Scientist: The target is the cAMP-binding domain of a CRP or protein kinase regulatory subunit type protein from Desulfitobacterium chlororespirans: MGLIKVGRLKIGLSNEEGENRLMWFLNQGCVISCFRDLFYQEAVATERTEIVFIKKEFFFRFIRSNQDNLDFFLDQLYKKYQYCINILLTEHKSTSKVRVYKLIHQLGKNYGQIQSDQSILVKNFLTRMDMASITGVHRSNIIKYLSELENMAIIKKEKQFIIIKQPQTLEKLINLAD

The starting design is a 68-residue minibinder: MLKIEKTDEVEIVAYLDEYNDDPLGDIYYVFITYKGQIHLLPLWLYKSPEIEKRVKRIALNNKKRIQQ

Structure prediction before any mutation:
Amino acid sequence: MGLIKVGRLKIGLSNEEGENRLMWFLNQGCVISCFRDLFYQEAVATERTEIVFIKKEFFFRFIRSNQDNLDFFLDQLYKKYQYCINILLTEHKSTSKVRVYKLIHQLGKNYGQIQSDQSILVKNFLTRMDMASITGVHRSNIIKYLSELENMAIIKKEKQFIIIKQPQTLEKLINLAD
Amino acid sequence: MLKIEKTDEVEIVAYLDEYNDDPLGDIYYVFITYKGQIHLLPLWLYKSPEIEKRVKRIALNNKKRIQQ
Repeated sequence: MGLIKVGRLKIGLSNEEGENRLMWFLNQGCVISCFRDLFYQEAVATERTEIVFIKKEFFFRFIRSNQDNLDFFLDQLYKKYQYCINILLTEHKSTSKVRVYKLIHQLGKNYGQIQSDQSILVKNFLTRMDMASITGVHRSNIIKYLSELENMAIIKKEKQFIIIKQPQTLEKLINLAD
Repeated sequence: MLKIEKTDEVEIVAYLDEYNDDPLGDIYYVFITYKGQIHLLPLWLYKSPEIEKRVKRIALNNKKRIQQ
């Protein structure tokens, strides 16, 4: 198992043919695990990252010994579960535009910092290619749909972050399309 | 350590997880370095005489995607 001491990883699910879909992120204190999976978890650093590889049994003893460590690990598993369920529901019933809107909303909900004016600041740690990989939407349409949201003043694009200026309006757009 | 490829643009190495005790499979940590970025790909694979070939094939297929 790999323990993240410092930094952040983006995780994509790969297969033997080299196909990949970006799924989630791991922060300090998270672990990279490898089980009898049909898919492989490709990890790429989004910033300077330090990983220590440890025995699985040492990790499990560590989390059993301290409730805060167990709670943190369980919270990380629950976030992954929620993210996977969102992807499944999004792909089955949503248009390409709505999939992009749902991604932005989910990034705000899971990784955003709520501001005093109720806007949500999200660090721009996803490239347009990353967003395309997550949503299954072509990069050119990612750019188009984000520009449409910015023209409606629902988001503001900055070099290092996206500001969700009207999170409730974004949610209404998503719900109207369902 | 399994040295899969080394060129000016890309380096691929794989490490066997010596701490894995699963009787059905082995774990390899594949590191693909391209343009200064490291892609870590942990692989759980059934034990097989061809396991190193399989590790190499998976690594090279993922390299192709990364280079795009």

Where does it sit?

Colleague: Its fourth strand pairs with the target's strand around A43, near target Y40, E42 and F53. Its helix lies along target S14 to N20, and a binder loop reaches target R36 and K55. Every structure and binding outcome here is computed, and none is measured. Each mutant is compared with the template, the best design so far.

Scientist: What does Y19->D + N62->F do, in the binder's loop and helix?

Colleague: It is predicted to bind more weakly. Binder D19 still touches target K55. F62 rests against target S14 and E42, but its ring cannot make the hydrogen bond that asparagine makes to S14. That may be the cost, though the substitutions are not separated.

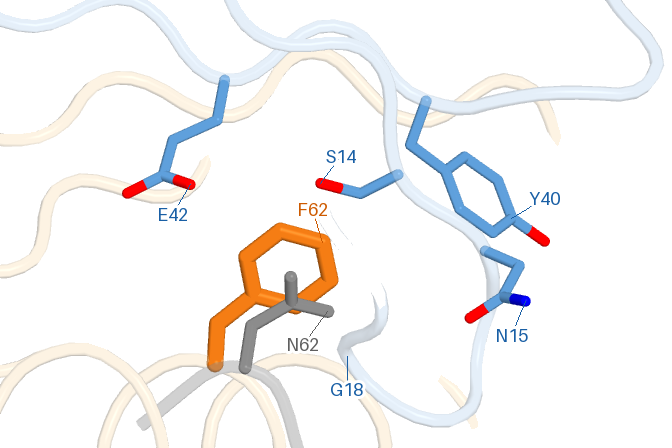
Binder N62->F with target S14, N15, G18, Y40 and E42; close-ups show the old side chain in gray, the new in orange and target residues in blue. Throughout, dashed lines are the polar contacts of just the one model drawn; only those that persist from model to model count as bonds in the text.

Scientist: And N62->H alone?

Colleague: The modelled interface improves. Histidine keeps the hydrogen bond to target S14 and adds contact with S14 and G18, so a ring that is also polar seems to suit this spot. Binder H39 also hydrogen-bonds to target E42, though it does so in the previous mutant too. N62->H enters the template.

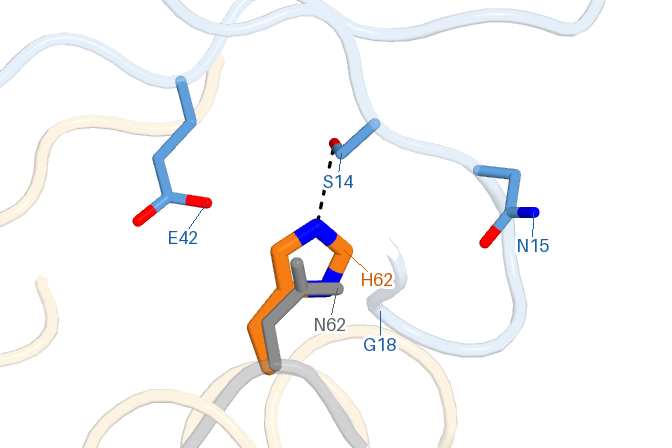
Binder N62->H with target S14, N15, G18 and E42.

Scientist: What about D22->S + I58->K, again loop and helix?

Colleague: That is a large predicted loss, and the binder cannot be placed reliably. In the template, binder D22 forms a salt bridge with target R36, and I58 sits against target E16 and Y40. Serine removes a charge and lysine adds one at a hydrophobic contact. Either could be responsible.

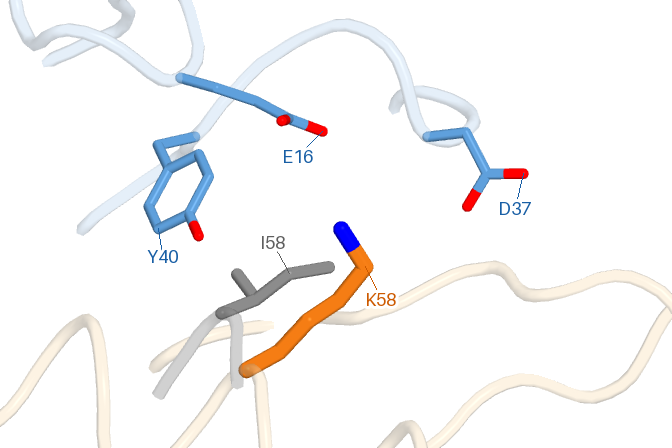
Binder I58->K with target E16, D37 and Y40.

Scientist: How does F31->W + R54->P fare, in the third strand and the helix?

Colleague: It ranks lower. Binder W31 meets target F53 as phenylalanine does, but P54 gives up the salt bridge to target E16, and binder L45 loses target Y40. Proline also tends to disrupt helices. Position 54 is the likelier cause, although tryptophan is not cleared.

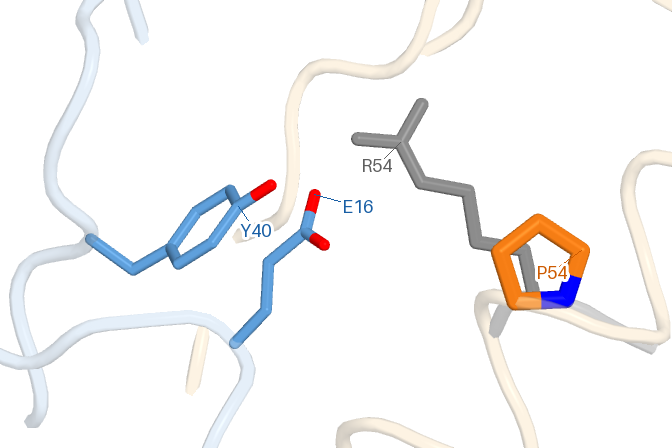
Binder R54->P with target E16 and Y40.

Scientist: Suppose Y19->D is paired with Y28->W in the third strand.

Colleague: This mutant is predicted to bind more tightly, and both substitutions join the template. Binder position 19 touches target K55 before and after, while neither residue at 28 keeps steady contact with the target. An acid near lysine is reasonable chemistry, but no salt bridge appears. The contacts don't explain the gain or say which substitution provides it.

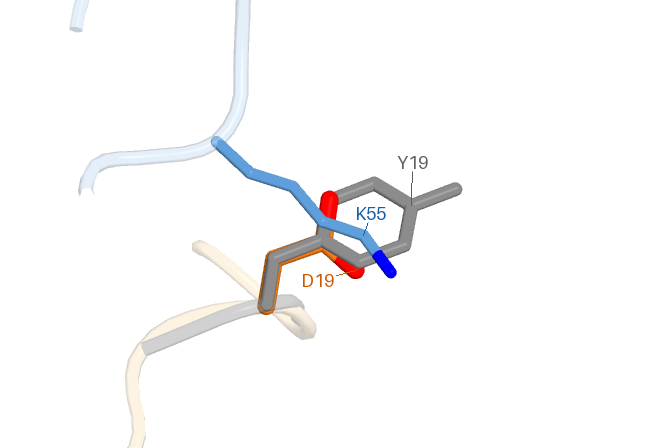
Binder Y19->D with target K55.

Scientist: What happens with L40->T + L41->D in the fourth strand?

Colleague: Binding is predicted to be severely impaired, with no dependable placement of the binder. In the template, binder L40 pairs its backbone with target A43 and touches F53, while L41 lies against target E42. Threonine offers less hydrophobic surface, and aspartate would put an acid beside an acid. Either might unsettle the strand pairing.

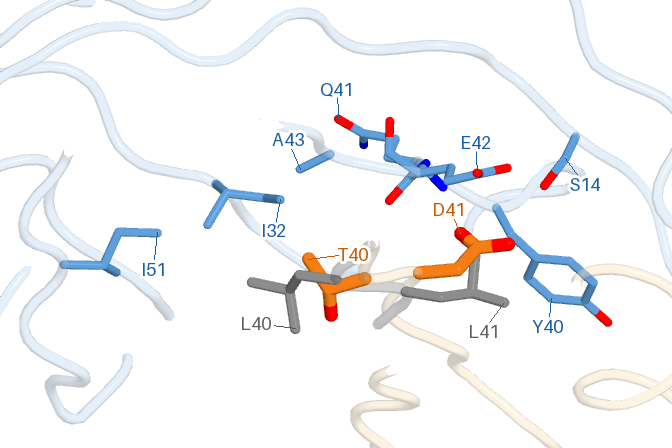
Binder L40->T + L41->D, superimposed on the template's pose, with target S14, I32, Y40, Q41, E42, A43 and I51.

Scientist: Back in the loop, what does D19->T do?

Colleague: Predicted binding is essentially unchanged. Threonine touches target K55 just as aspartate does, which suggests that the negative charge is dispensable here.

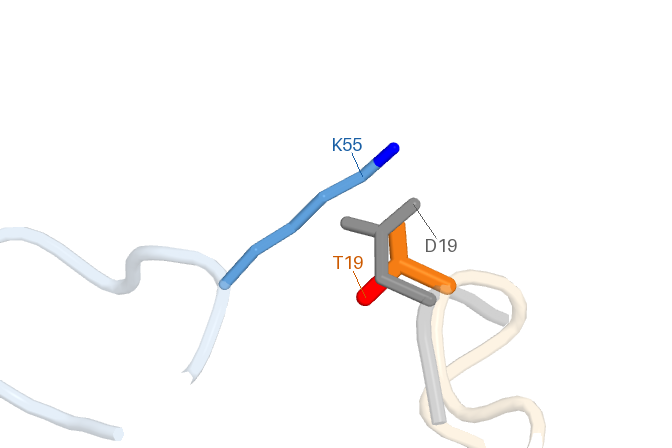
Binder D19->T with target K55.

Scientist: And the longer acid, D19->E?

Colleague: It ranks about level with the template. The binder's glutamate also touches target K55, and its extra reach brings no salt bridge. The position seems tolerant, and D19 stays.

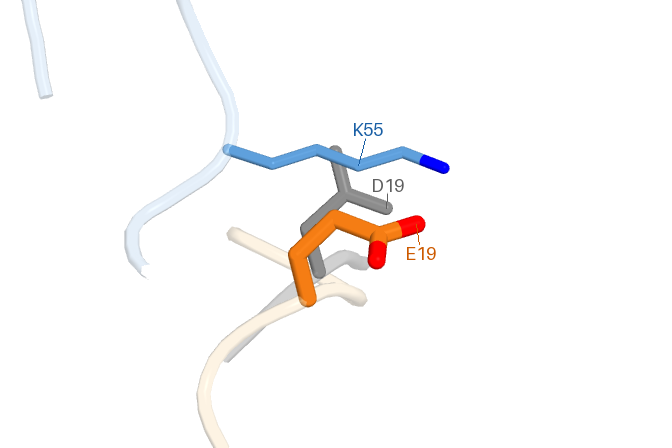
Binder D19->E with target K55.

Scientist: What about L24->I in the same loop?

Colleague: The modelled interface is neither better nor worse. Isoleucine only grazes target R36, where leucine rests against it. Binder W44 shifts from target F35 to C34, and binder P42 loses C34. These rearrangements appear to cost little, and the template keeps L24.

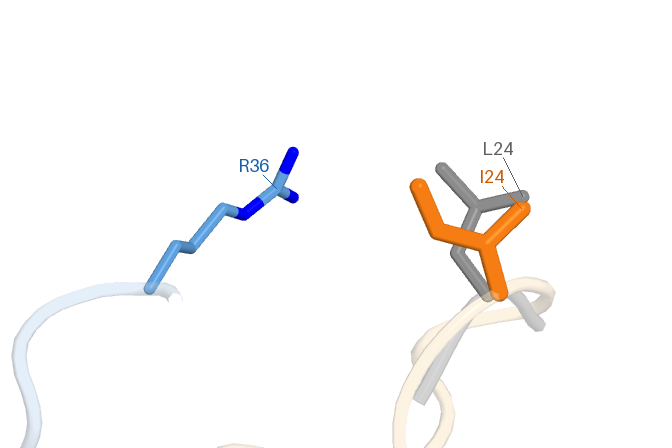
Binder L24->I with target R36.

Scientist: How does R54->I in the helix fare?

Colleague: It is predicted to bind much more weakly. Arginine's salt bridge to target E16 disappears, and isoleucine finds no lasting contact in its place. Since this is the only substitution, it points to a need for a long, positive side chain facing that glutamate.

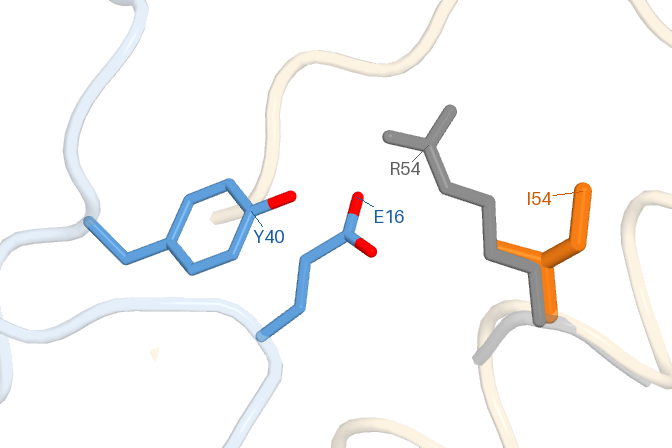
Binder R54->I with target E16 and Y40.

Scientist: And L24->I + R54->M?

Colleague: The modelled interface deteriorates sharply. Binder I24 touches target R36, but M54 holds no steady contact, and binder L45 loses target Y40. L24->I is neutral alone, so methionine is the probable cause. Length without charge apparently cannot satisfy target E16.

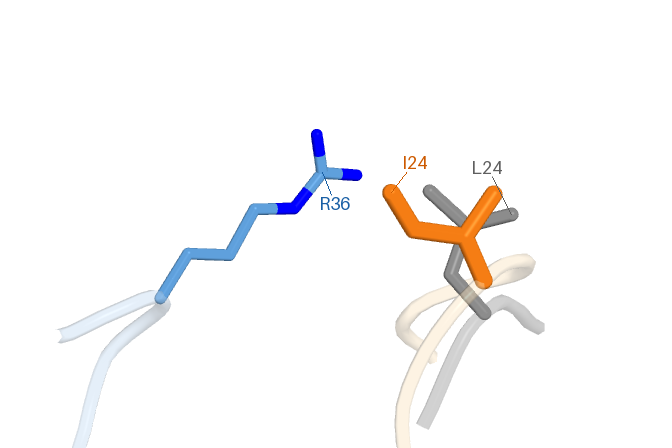
Binder L24->I with target R36.

Scientist: What does I66->V do, near the end of the helix?

Colleague: It brings a large predicted loss. Both side chains merely brush target E42. Elsewhere, binder R65 loses contact with target E19, and binder D21 comes close to the like charge of target E57. The binder may shift subtly, but the contacts at 66 don't account for so large an effect.

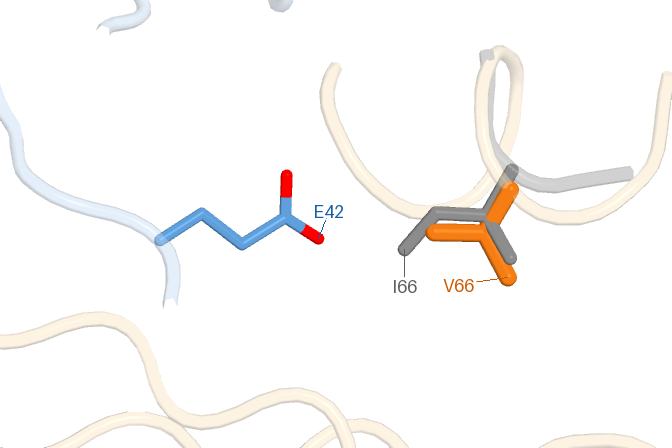
Binder I66->V with target E42.

Scientist: What about L24->H + F31->P, in the loop and third strand?

Colleague: It ranks far lower, and no trustworthy bound arrangement emerges. The template has binder L24 against target R36 and F31 against target F53. Proline removes the aromatic ring and a backbone hydrogen-bond donor, which could damage the binder's sheet. Histidine's share is unknown.

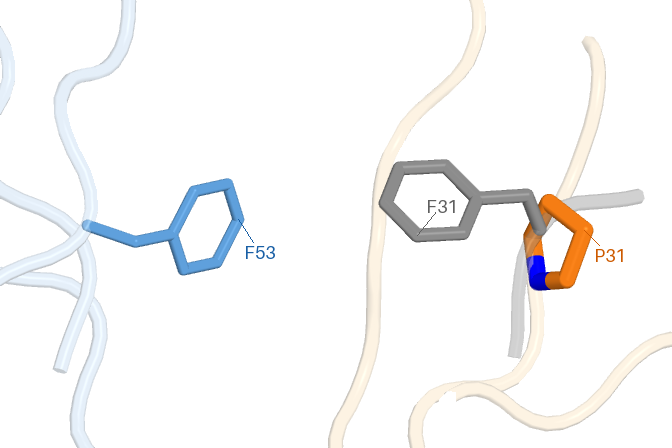
Binder F31->P, superimposed on the template's pose, with target F53.

Scientist: Returning to the helix, what about I66->L?

Colleague: That is predicted to impair binding greatly. Leucine, like isoleucine, hardly reaches target E42, while binder H62 loses its close packing with target S14. With both a smaller residue and an isomer faring poorly, isoleucine's exact shape may help position the helix, though the contacts don't establish that.

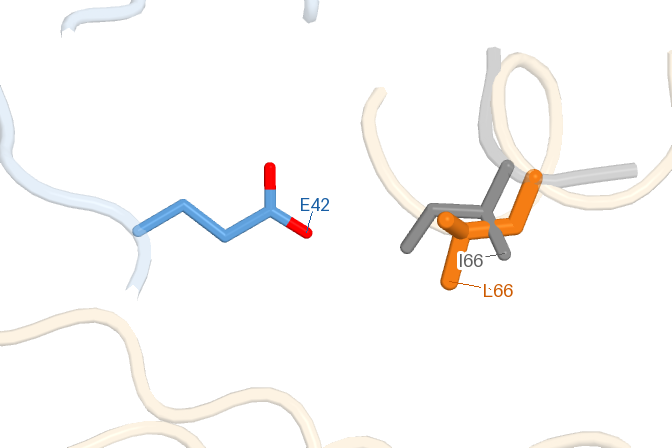
Binder I66->L with target E42.

Scientist: How does F31->Y + R65->E fare, in the third strand and helix?

Colleague: Predicted binding is far weaker. Binder R65 forms a salt bridge with target E42, hydrogen-bonds to the backbone of target G18, and touches target E19 and N20. Glutamate keeps only a contact with G18. Reversing the charge in this acidic patch is a plausible cause, but binder Y31 also nearly loses target F53, so both may contribute.

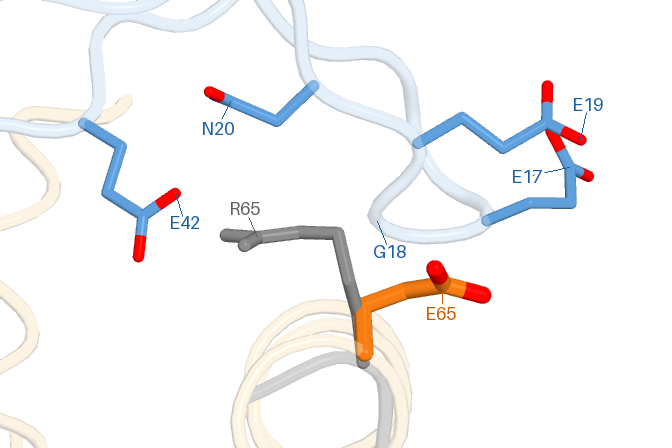
Binder R65->E with target E17, G18, E19, N20 and E42.

Scientist: What does P42->F do in the fourth strand?

Colleague: It gives a predicted gain and is carried into the template. Proline touches only target C34, whereas phenylalanine nestles among target I32, C34, Q41 and F53. It also makes a backbone hydrogen bond with target Q41, and unlike proline it has an amide hydrogen to donate. The substitution probably helps both by covering a hydrophobic patch and by extending the strand pairing.

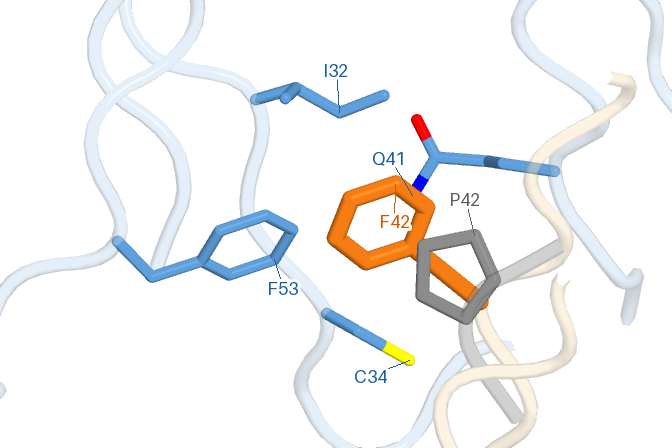
Binder P42->F with target I32, C34, Q41 and F53.

Scientist: And D19->S + I58->K, in the loop and helix?

Colleague: The mutant ranks much lower. Binder S19 still touches target K55. K58 gains a salt bridge to target E16 but loses target Y40, as does binder L45, although binder L41 and H62 now reach that tyrosine. Given the tolerance at 19, lysine is the stronger suspect. A new salt bridge need not compensate for disturbed hydrophobic packing.

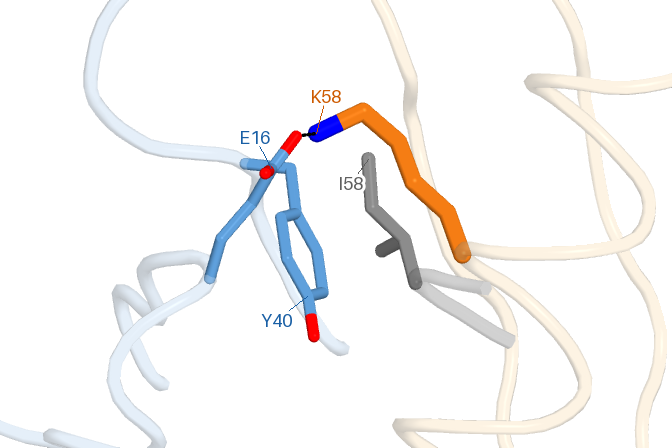
Binder I58->K with target E16 and Y40.

Scientist: Which design is best overall?

Colleague: The one carrying Y19->D + Y28->W + P42->F + N62->H. It ranks far above the start, and its interface is predicted with confidence. Its sequence is: MLKIEKTDEVEIVAYLDEDNDDPLGDIWYVFITYKGQIHLLFLWLYKSPEIEKRVKRIALNHKKRIQQ

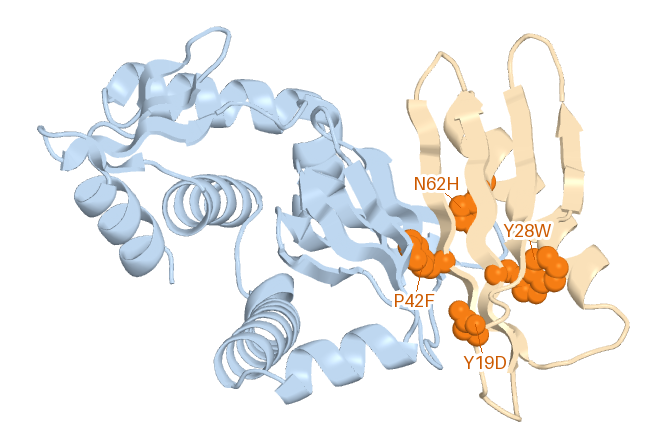
The final complex, with the target in pale blue, the binder in pale orange and side chains that differ from the start as orange spheres.

Scientist: So what does this target want from a binder?

Colleague: The predictions favor a strand that pairs with target Q41 and A43 through binder F42 and L40, with the aromatic ring at 42 covering target I32, C34 and F53. Hydrophobic binder residues surround it: Y29 and F31 at target F53, and L43, L45 and I58 at target Y40.

Along the helix, they favor arginine at 54 for target E16, histidine at 62 for target S14, and isoleucine at 66 despite its slight contact. Binder R65 opposite target E42 and D22 opposite target R36 also look worth keeping, though both change only alongside other substitutions. Binder position 19 accepts aspartate, glutamate or threonine, and 24 accepts leucine or isoleucine.

The predictions argue against uncharged residues at 54 and valine or leucine at 66. On the less certain evidence of paired substitutions, they also disfavor lysine at 58, acids at 41 or 65, and proline at 31.